User: Which surface of the target, a globin-sensor domain-containing protein from Schinkia azotoformans, does this helical minibinder cover?

Target: MSIQVDSKWNDIINYIGLKDEHLELLHDQKAFFEKYANEVVIDFYSRVLKNDSLSNIVLEFSTFDRLTKSQIIYFNHLFSRNIDYLYIMFVQKIGSTHFRIGLNPEWFLAGVNVYLDGVYKLCSQLDNGLDIYHAFAKRILFDTKVCLDQYDQLRIQNKII

Starting binder: SKEEEIERLKQEIHRLLIRAEKLVDEDRELGMDHSEEIEKIQKEIMKLAKRVKKLDPYSETVEYAKATMYLYFNS

Computed backbone of the complex, before any changes:
Amino acid sequence: MSIQVDSKWNDIINYIGLKDEHLELLHDQKAFFEKYANEVVIDFYSRVLKNDSLSNIVLEFSTFDRLTKSQIIYFNHLFSRNIDYLYIMFVQKIGSTHFRIGLNPEWFLAGVNVYLDGVYKLCSQLDNGLDIYHAFAKRILFDTKVCLDQYDQLRIQNKII
Amino acid sequence: SKEEEIERLKQEIHRLLIRAEKLVDEDRELGMDHSEEIEKIQKEIMKLAKRVKKLDPYSETVEYAKATMYLYFNS
Repeated sequence: MSIQVDSKWNDIINYIGLKDEHLELLHDQKAFFEKYANEVVIDFYSRVLKNDSLSNIVLEFSTFDRLTKSQIIYFNHLFSRNIDYLYIMFVQKIGSTHFRIGLNPEWFLAGVNVYLDGVYKLCSQLDNGLDIYHAFAKRILFDTKVCLDQYDQLRIQNKII
Repeated sequence: SKEEEIERLKQEIHRLLIRAEKLVDEDRELGMDHSEEIEKIQKEIMKLAKRVKKLDPYSETVEYAKATMYLYFNS
């Protein structure tokens, strides 16, 4: 129904335990999370701007307005119903963009926690919030693996042997 | 079949997205001007994505294609 990807991504999805029921649970809440997407993304960048290393990297290659718009688009796609190879392509582009601006994978991982924190706060307002948060954590972990795969592929391509 | 047609449409969208990215990169890196061809590709992608939506109302192909194209112009 919801997951139509090649065997590599299916193996990762199965290991994480991300299932159709989790995607449905997230998608059912899409309007709620979209209502607060701007707040979550603004909090994300408030933390980035307080870190000199991160702010220098991020603001050299974009503007605050463009970054906010791009992150809202991505945040809203975390609640999409389907994971197919066009979704994978979208997430891979996110990963390659972060690689090219020079954000190392350790800081990329640290940045994912800001979305976890923001979604945690929103889930606390929902009766089934623990189930939704659990599904979100699985979803963003899968997307993070897709992004880190791009780091690995691009790093290998840049290696001179 | 309906599933085979959906897959054919998604494969063509994927190919067109790859081509659009290449043309955007050439415009940025080499100073070329592919704006007319990029616009034609974007229109074709949206046409195909809407056909996917007609065959599968639960499809998010329109949304994924739009988001990927947005990243090409703002990354």

Advisor: It covers two helical stretches of the target and the loop between them, roughly Arg66 to Thr97, mainly using its own first and third helices. The patch mixes hydrophobic side chains, including Tyr85, Leu86, Met89 and Phe90, with polar and charged ones, including Arg81, Asn82, Asp84 and Lys93. All structures and binding effects here are model predictions, so experiments might disagree.

User: Each candidate mutates the parent sequence, the best binder so far, and the contact partners I name belong to the target. What does Glu7Phe + Ile13Leu do? In the first helix, Glu7 hydrogen-bonds to Tyr85 and Ile13 rests against Leu86.

Advisor: It underperforms in silico. Leu13 still meets target Leu86, but Phe7 only grazes Tyr85. Phenylalanine cannot replace the hydrogen bond, a plausible cost, though the mutations are not tested separately.

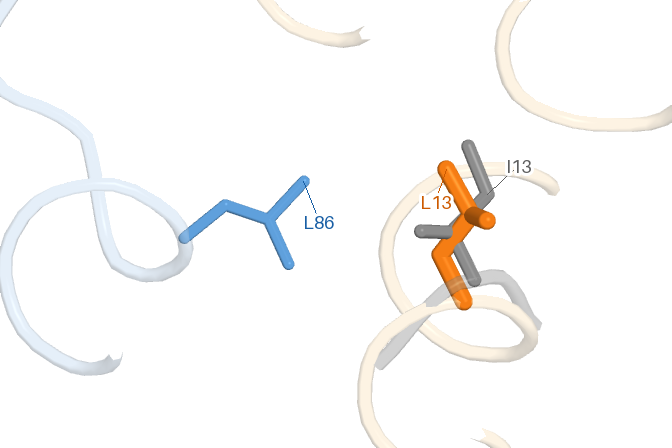
Ile13Leu beside target Leu86, with the old side chain gray, the new one orange and target residues blue. Dashes in these pictures mark polar contacts in a single prediction; only those that persist from model to model count as bonds in the text.

User: What about Lys10Ser + Ser59Asp? Lys10, in the first helix, forms a salt bridge with Asp84 and lies against Tyr85 and Leu86. Ser59, in a loop, brushes Asn82.

Advisor: By the model, this candidate is far less likely to bind, and it has no reliable placement on the target. Serine lacks both the charge and the long hydrocarbon stem of lysine, which may explain the drop, but Asp59 could contribute.

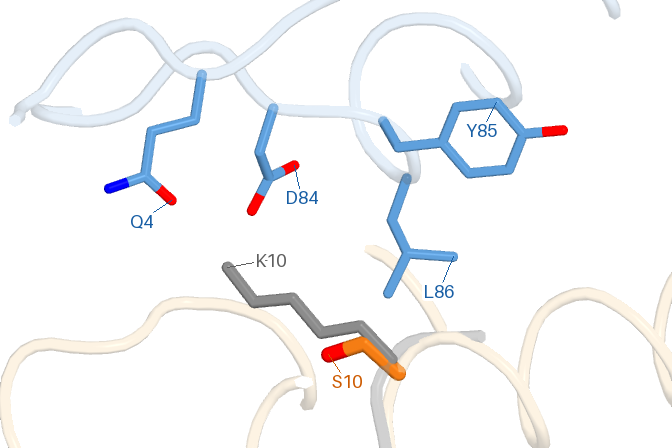
Lys10Ser with target Asp84, Tyr85 and Leu86.

User: How does Gln11Trp + Tyr70Trp fare? Gln11 has a backbone hydrogen bond with Tyr85, and Tyr70, in the third helix, touches Ser70 and Ile73.

Advisor: It performs about like the parent sequence in silico, so the parent stays. Trp11 keeps the bond and leans on target Tyr85, while Trp70 also reaches Lys69. Both sites seem to have room for larger rings, without evident benefit.

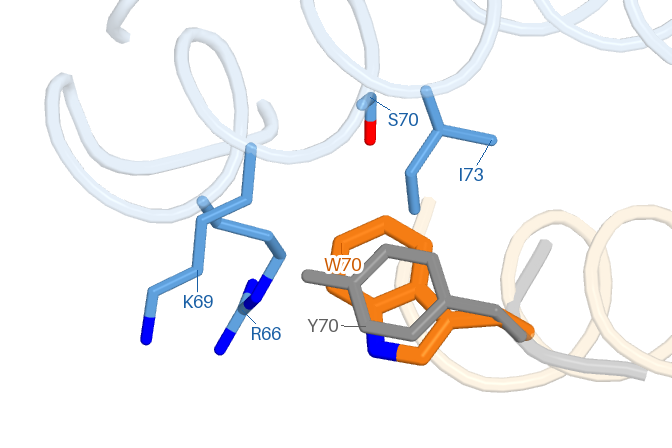
Tyr70Trp with target Lys69, Ser70 and Ile73.

User: And Gln11Phe + Leu71Ile? Gln11 has that backbone bond, while Leu71, in the third helix, sits against Phe90, Lys93 and Ile94.

Advisor: The predicted outcome is essentially unchanged. Phe11 retains the bond, which apparently depends little on the side chain. Ile71 touches target Ser70 and Lys93 instead, and binder Glu21 settles against Lys93, so the packing here appears adaptable.

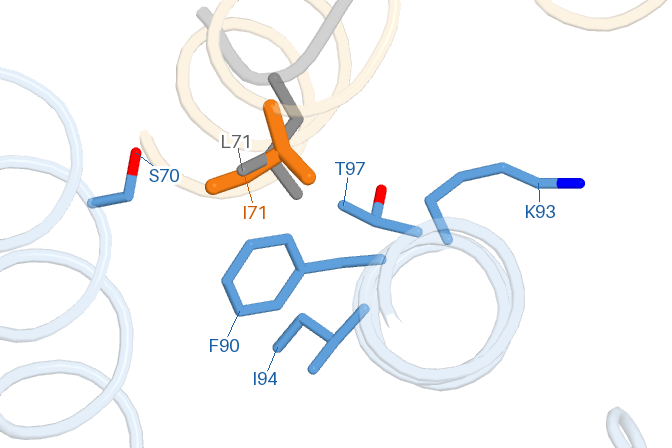
Leu71Ile with target Ser70, Phe90, Lys93 and Ile94.

User: What happens with His14Gln + Tyr58Glu? His14, in the first helix, contacts Tyr85, Leu86 and Met89. Tyr58, in a loop, lies along Arg81 and has a backbone hydrogen bond with Asn82.

Advisor: This candidate outperforms in silico and becomes the parent sequence. Gln14 touches target Tyr85, Glu58 keeps the backbone bond, and binder Ile18 now meets Met89. Flexible glutamine may let the helix settle differently, and glutamate may suit nearby Arg81, but neither mutation can be credited alone.

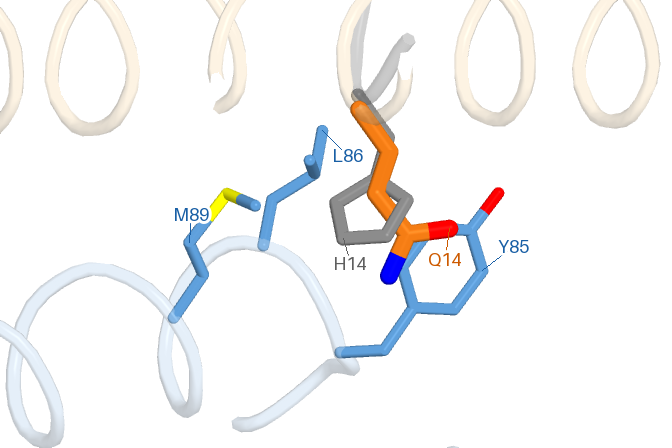
His14Gln with target Tyr85, Leu86 and Met89.

User: From that parent, what does Lys10Glu + Ile18Asn do? Lys10 pairs with Asp84 beside Tyr85 and Leu86, and Ile18, in the first helix, touches Met89.

Advisor: It underperforms badly in silico, and the model cannot settle on a bound arrangement. Glutamate would bring negative charge toward target Asp84, while asparagine would offer Met89 a polar partner. Either could be costly.

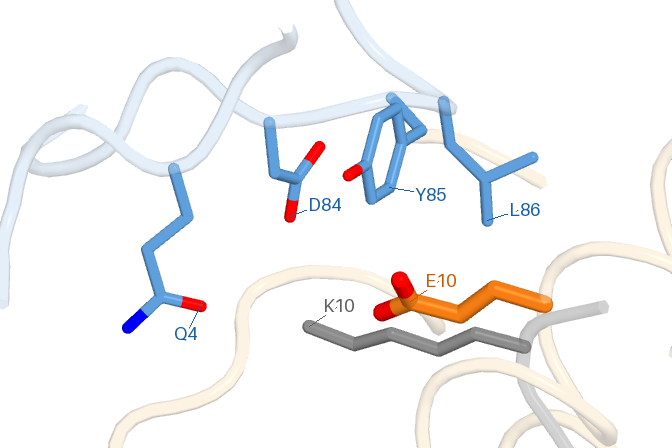
Lys10Glu with target Asp84, Tyr85 and Leu86.

User: How about Lys10Ala + Asn74Gln? Lys10 supplies the Asp84 salt bridge, and Asn74, late in the third helix, rests on Arg66.

Advisor: The model rates it much less likely to bind. Ala10 only skims target Leu86, and Gln74 hardly reaches Arg66. Binder Glu58 also loses its bond with Asn82, and binder Ser75 leaves Thr97. With another Lys10 replacement faring poorly, the missing charge and stem are likely causes.

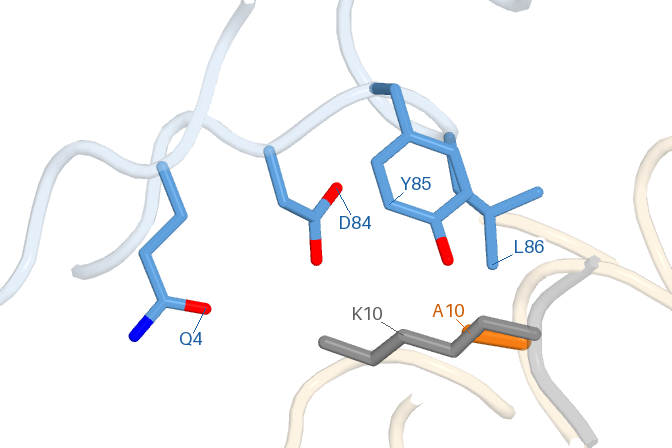
Lys10Ala with target Asp84, Tyr85 and Leu86.

User: What comes of Leu17Phe + Asn74Ser? Leu17, in the first helix, touches Met89, and Asn74 touches Arg66.

Advisor: This pair underperforms the parent sequence in silico. Both new residues keep those partners, but binder Ile18 loses target Met89 and binder Ser75 loses Thr97. The bulkier ring may crowd its neighbor, although Ser75 comes away with both Asn74 replacements, so that position may matter too.

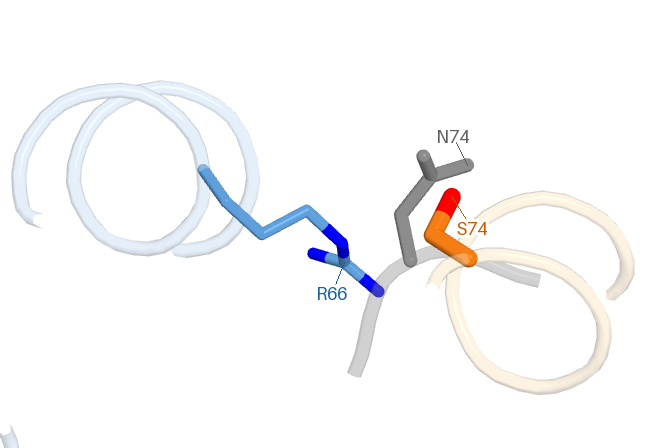
Asn74Ser beside target Arg66.

User: And Lys10His + Tyr64Gln? Lys10 pairs with Asp84. Tyr64, in the third helix, nestles among His77, Ser80, Leu86 and Tyr87 and hydrogen-bonds to the Asn82 backbone.

Advisor: Binding is far less likely, by the model. His10 scarcely meets target Asp84, and Gln64 retains only Leu86 and Tyr87. The third helix gains contacts with His77, Met89 and Phe90, but binder Gln11 and Glu58 lose their backbone bonds and Ile18 leaves Met89. Histidine, shorter and mostly uncharged, is probably a poor substitute for lysine, and glutamine lacks tyrosine's broad face.

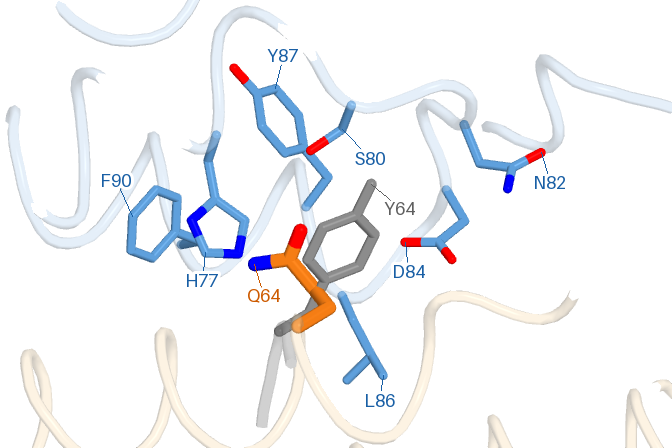
Tyr64Gln with target His77, Ser80, Asn82, Leu86 and Tyr87.

User: What does Glu21Asp + Glu60Arg do? Glu21, in the first helix, forms a salt bridge with Lys93. Glu60, early in the third, touches Ser80 and Arg81 and hydrogen-bonds to Asn82 and the backbone of Arg81 and Asn82.

Advisor: In silico, it underperforms. Asp21 keeps the salt bridge. Arg60 bonds to target Ser80 and touches Asn82, but gives up the original hydrogen bonds and approaches positively charged Lys30. Binder Arg28 gains target Arg100, while binder Glu58 loses its Asn82 bond and Tyr64 leaves Ser80. The loop's backbone NH groups probably prefer an acceptor such as a carboxylate.

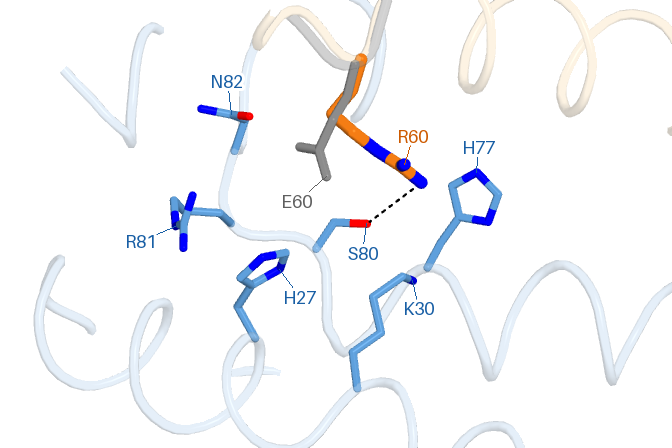
Glu60Arg with target Lys30, Ser80, Arg81 and Asn82.

User: How does Glu60Val + Tyr64Phe compare? Both original side chains hydrogen-bond to the loop around Asn82.

Advisor: It underperforms by a wide margin in silico. Val60 makes no lasting contact, while Phe64 keeps the ring's packing and adds target Asp84 but has no hydroxyl for bonding. Binder Glu58 gains a salt bridge with Arg81 yet loses its Asn82 bond, and binder Ile18 leaves Met89. Hydrophobic contact apparently cannot replace the loop's hydrogen bonds.

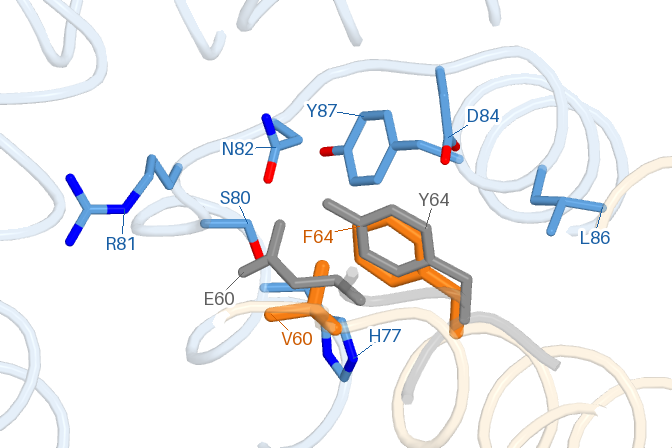
Glu60Val + Tyr64Phe with target His77, Ser80, Arg81, Asn82, Leu86 and Tyr87.

User: What about Glu60Asp + Ala67Gly? Glu60 bonds to Arg81 and Asn82, and Ala67, midway along the third helix, touches Phe90.

Advisor: By the model, this candidate is more likely to bind, and both mutations join the parent sequence. Asp60 preserves the hydrogen bonds, Gly67 lightly brushes target Ile73, His77 and Phe90, and binder Glu58 lies against Arg81. A shorter acid may hold the loop with less flexibility, or losing the methyl may ease the fit; their shares are unknown.

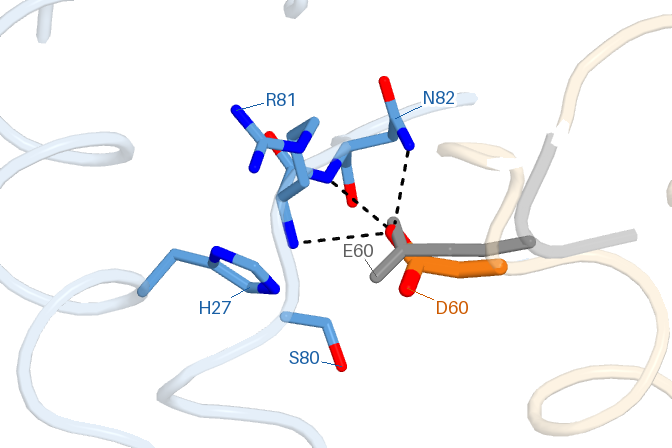
Glu60Asp with target Ser80, Arg81 and Asn82.

User: On this parent, what does Glu7Lys + Tyr70Pro do? Glu7 touches and hydrogen-bonds to Tyr85, and Tyr70 covers Lys69, Ser70 and Ile73.

Advisor: It strongly underperforms in silico. Neither new residue holds a contact, binder Tyr64 loses target Asp84 and Leu86, and binder Asn74 loses Arg66. Proline probably distorts the third helix, and lysine, like phenylalanine earlier, fails to keep the Tyr85 bond.

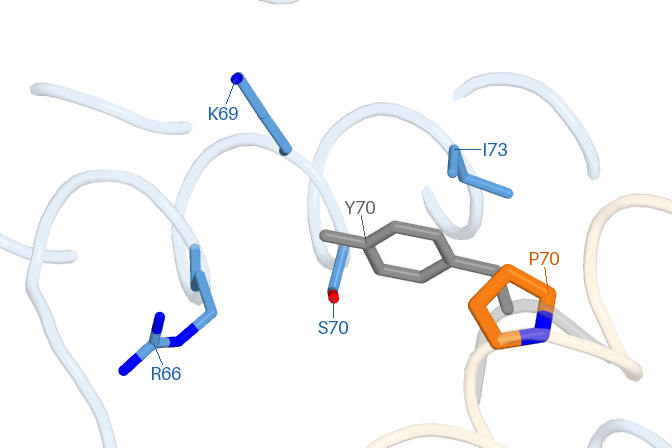
Tyr70Pro with target Lys69, Ser70 and Ile73.

User: And Gln14Asp + Glu63Ser? Gln14 now touches Tyr85 and Met89, while Glu63, in the third helix, just grazes His77.

Advisor: The model finds it far less likely to bind. Ser63 gains a backbone hydrogen bond with target His77, but Asp14 touches only Tyr85, and binder Glu7 no longer leans on that ring. A short, charged side chain may suit this hydrophobic patch poorly, though these small contact changes do not fully explain the drop.

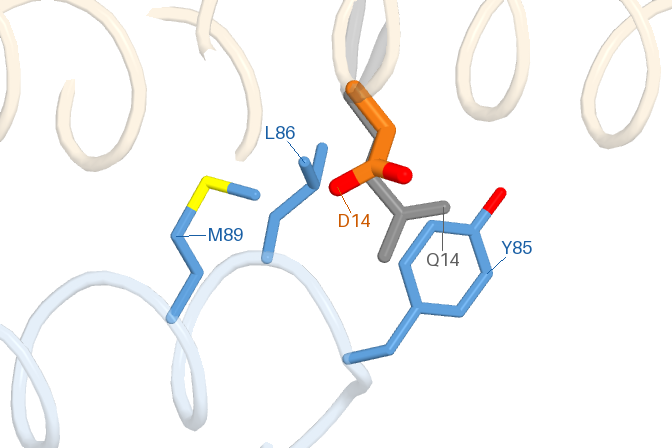
Gln14Asp with target Tyr85, Leu86 and Met89.

User: How does Gln14Arg + Glu58Leu fare? Gln14 spans Tyr85 and Met89. Glu58 lies along Arg81 in a salt bridge and has its backbone bond with Asn82.

Advisor: It is about as likely to bind as the parent sequence, by the model, and is not carried forward. Arg14 keeps both partners, perhaps through its long stem. Leu58 keeps all but the salt bridge, and binder Asp60 nestles against target Asn82. That bridge seems dispensable.

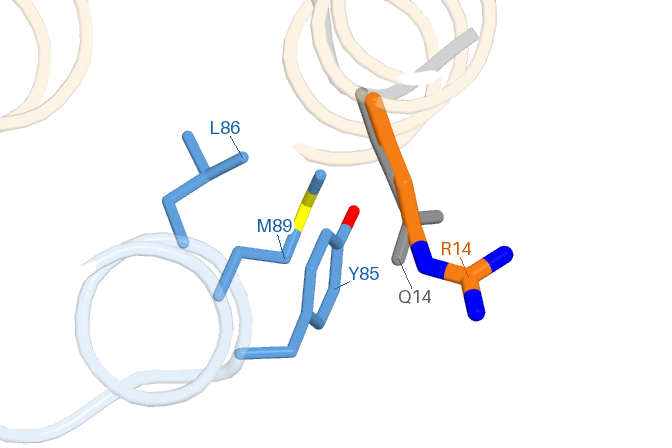
Gln14Arg with target Tyr85, Leu86 and Met89.

User: What happens with Glu58Arg + Tyr70His? Glu58 pairs with Arg81, and Tyr70 covers Lys69, Ser70 and Ile73.

Advisor: The two sequences come out level in silico, so the parent stays. Arg58 sits near the like charge of target Arg81 but forms a salt bridge with target Glu24 and retains the backbone bond. His70 touches Ile73 and hydrogen-bonds to Ser70. Binder Asp60 also presses against Asn82, and binder Glu63 gains a backbone bond with His77. Gains and losses may cancel.

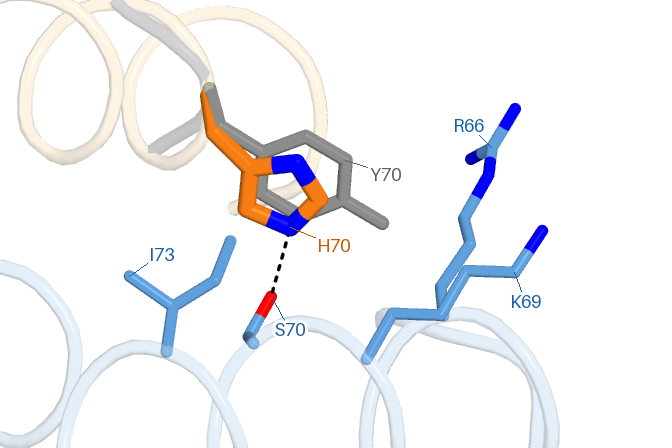
Tyr70His with target Lys69, Ser70 and Ile73.

User: Which design is best overall?

Advisor: The one carrying His14Gln + Tyr58Glu + Glu60Asp + Ala67Gly. It far outperforms the starting binder in silico, with a confidently predicted interface.

Its sequence: SKEEEIERLKQEIQRLLIRAEKLVDEDRELGMDHSEEIEKIQKEIMKLAKRVKKLDPESDTVEYAKGTMYLYFNS

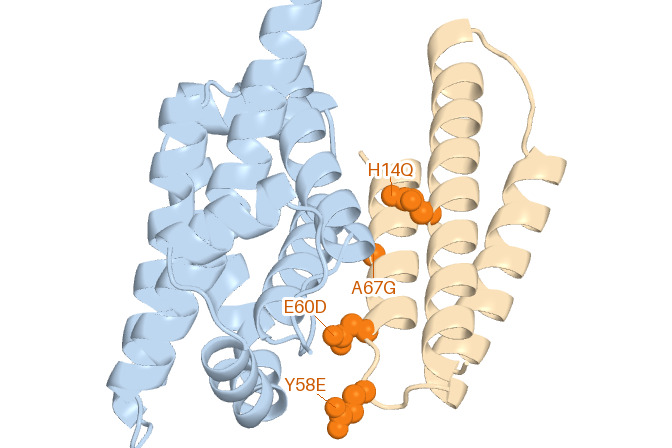
The whole final complex, with the target pale blue, the binder pale orange and side chains that differ from the start as orange spheres.

User: So what does this target want from a binder?

Advisor: The predictions favor a hold on the target stretch from Arg81 to Leu86, although paired mutations make each assignment an inference. On the binder, that means Lys10 for charge and packing, a short acid at 60 for the loop's hydrogen bonds, and Tyr64 with both ring and hydroxyl. They also favor Glu7 and a longer polar residue at 14 beside target Tyr85, aliphatic side chains at 17 and 18 against Met89, and an acid at 21 facing Lys93. Binder positions 11 and 58 are permissive, 70 accepts various aromatic rings, 71 takes leucine or isoleucine, and 67 accommodates glycine. The predictions argue against replacing Lys10, Tyr64 or Asn74, losing the acid at 7 or 60, putting aspartate at 14, or placing proline within the third helix.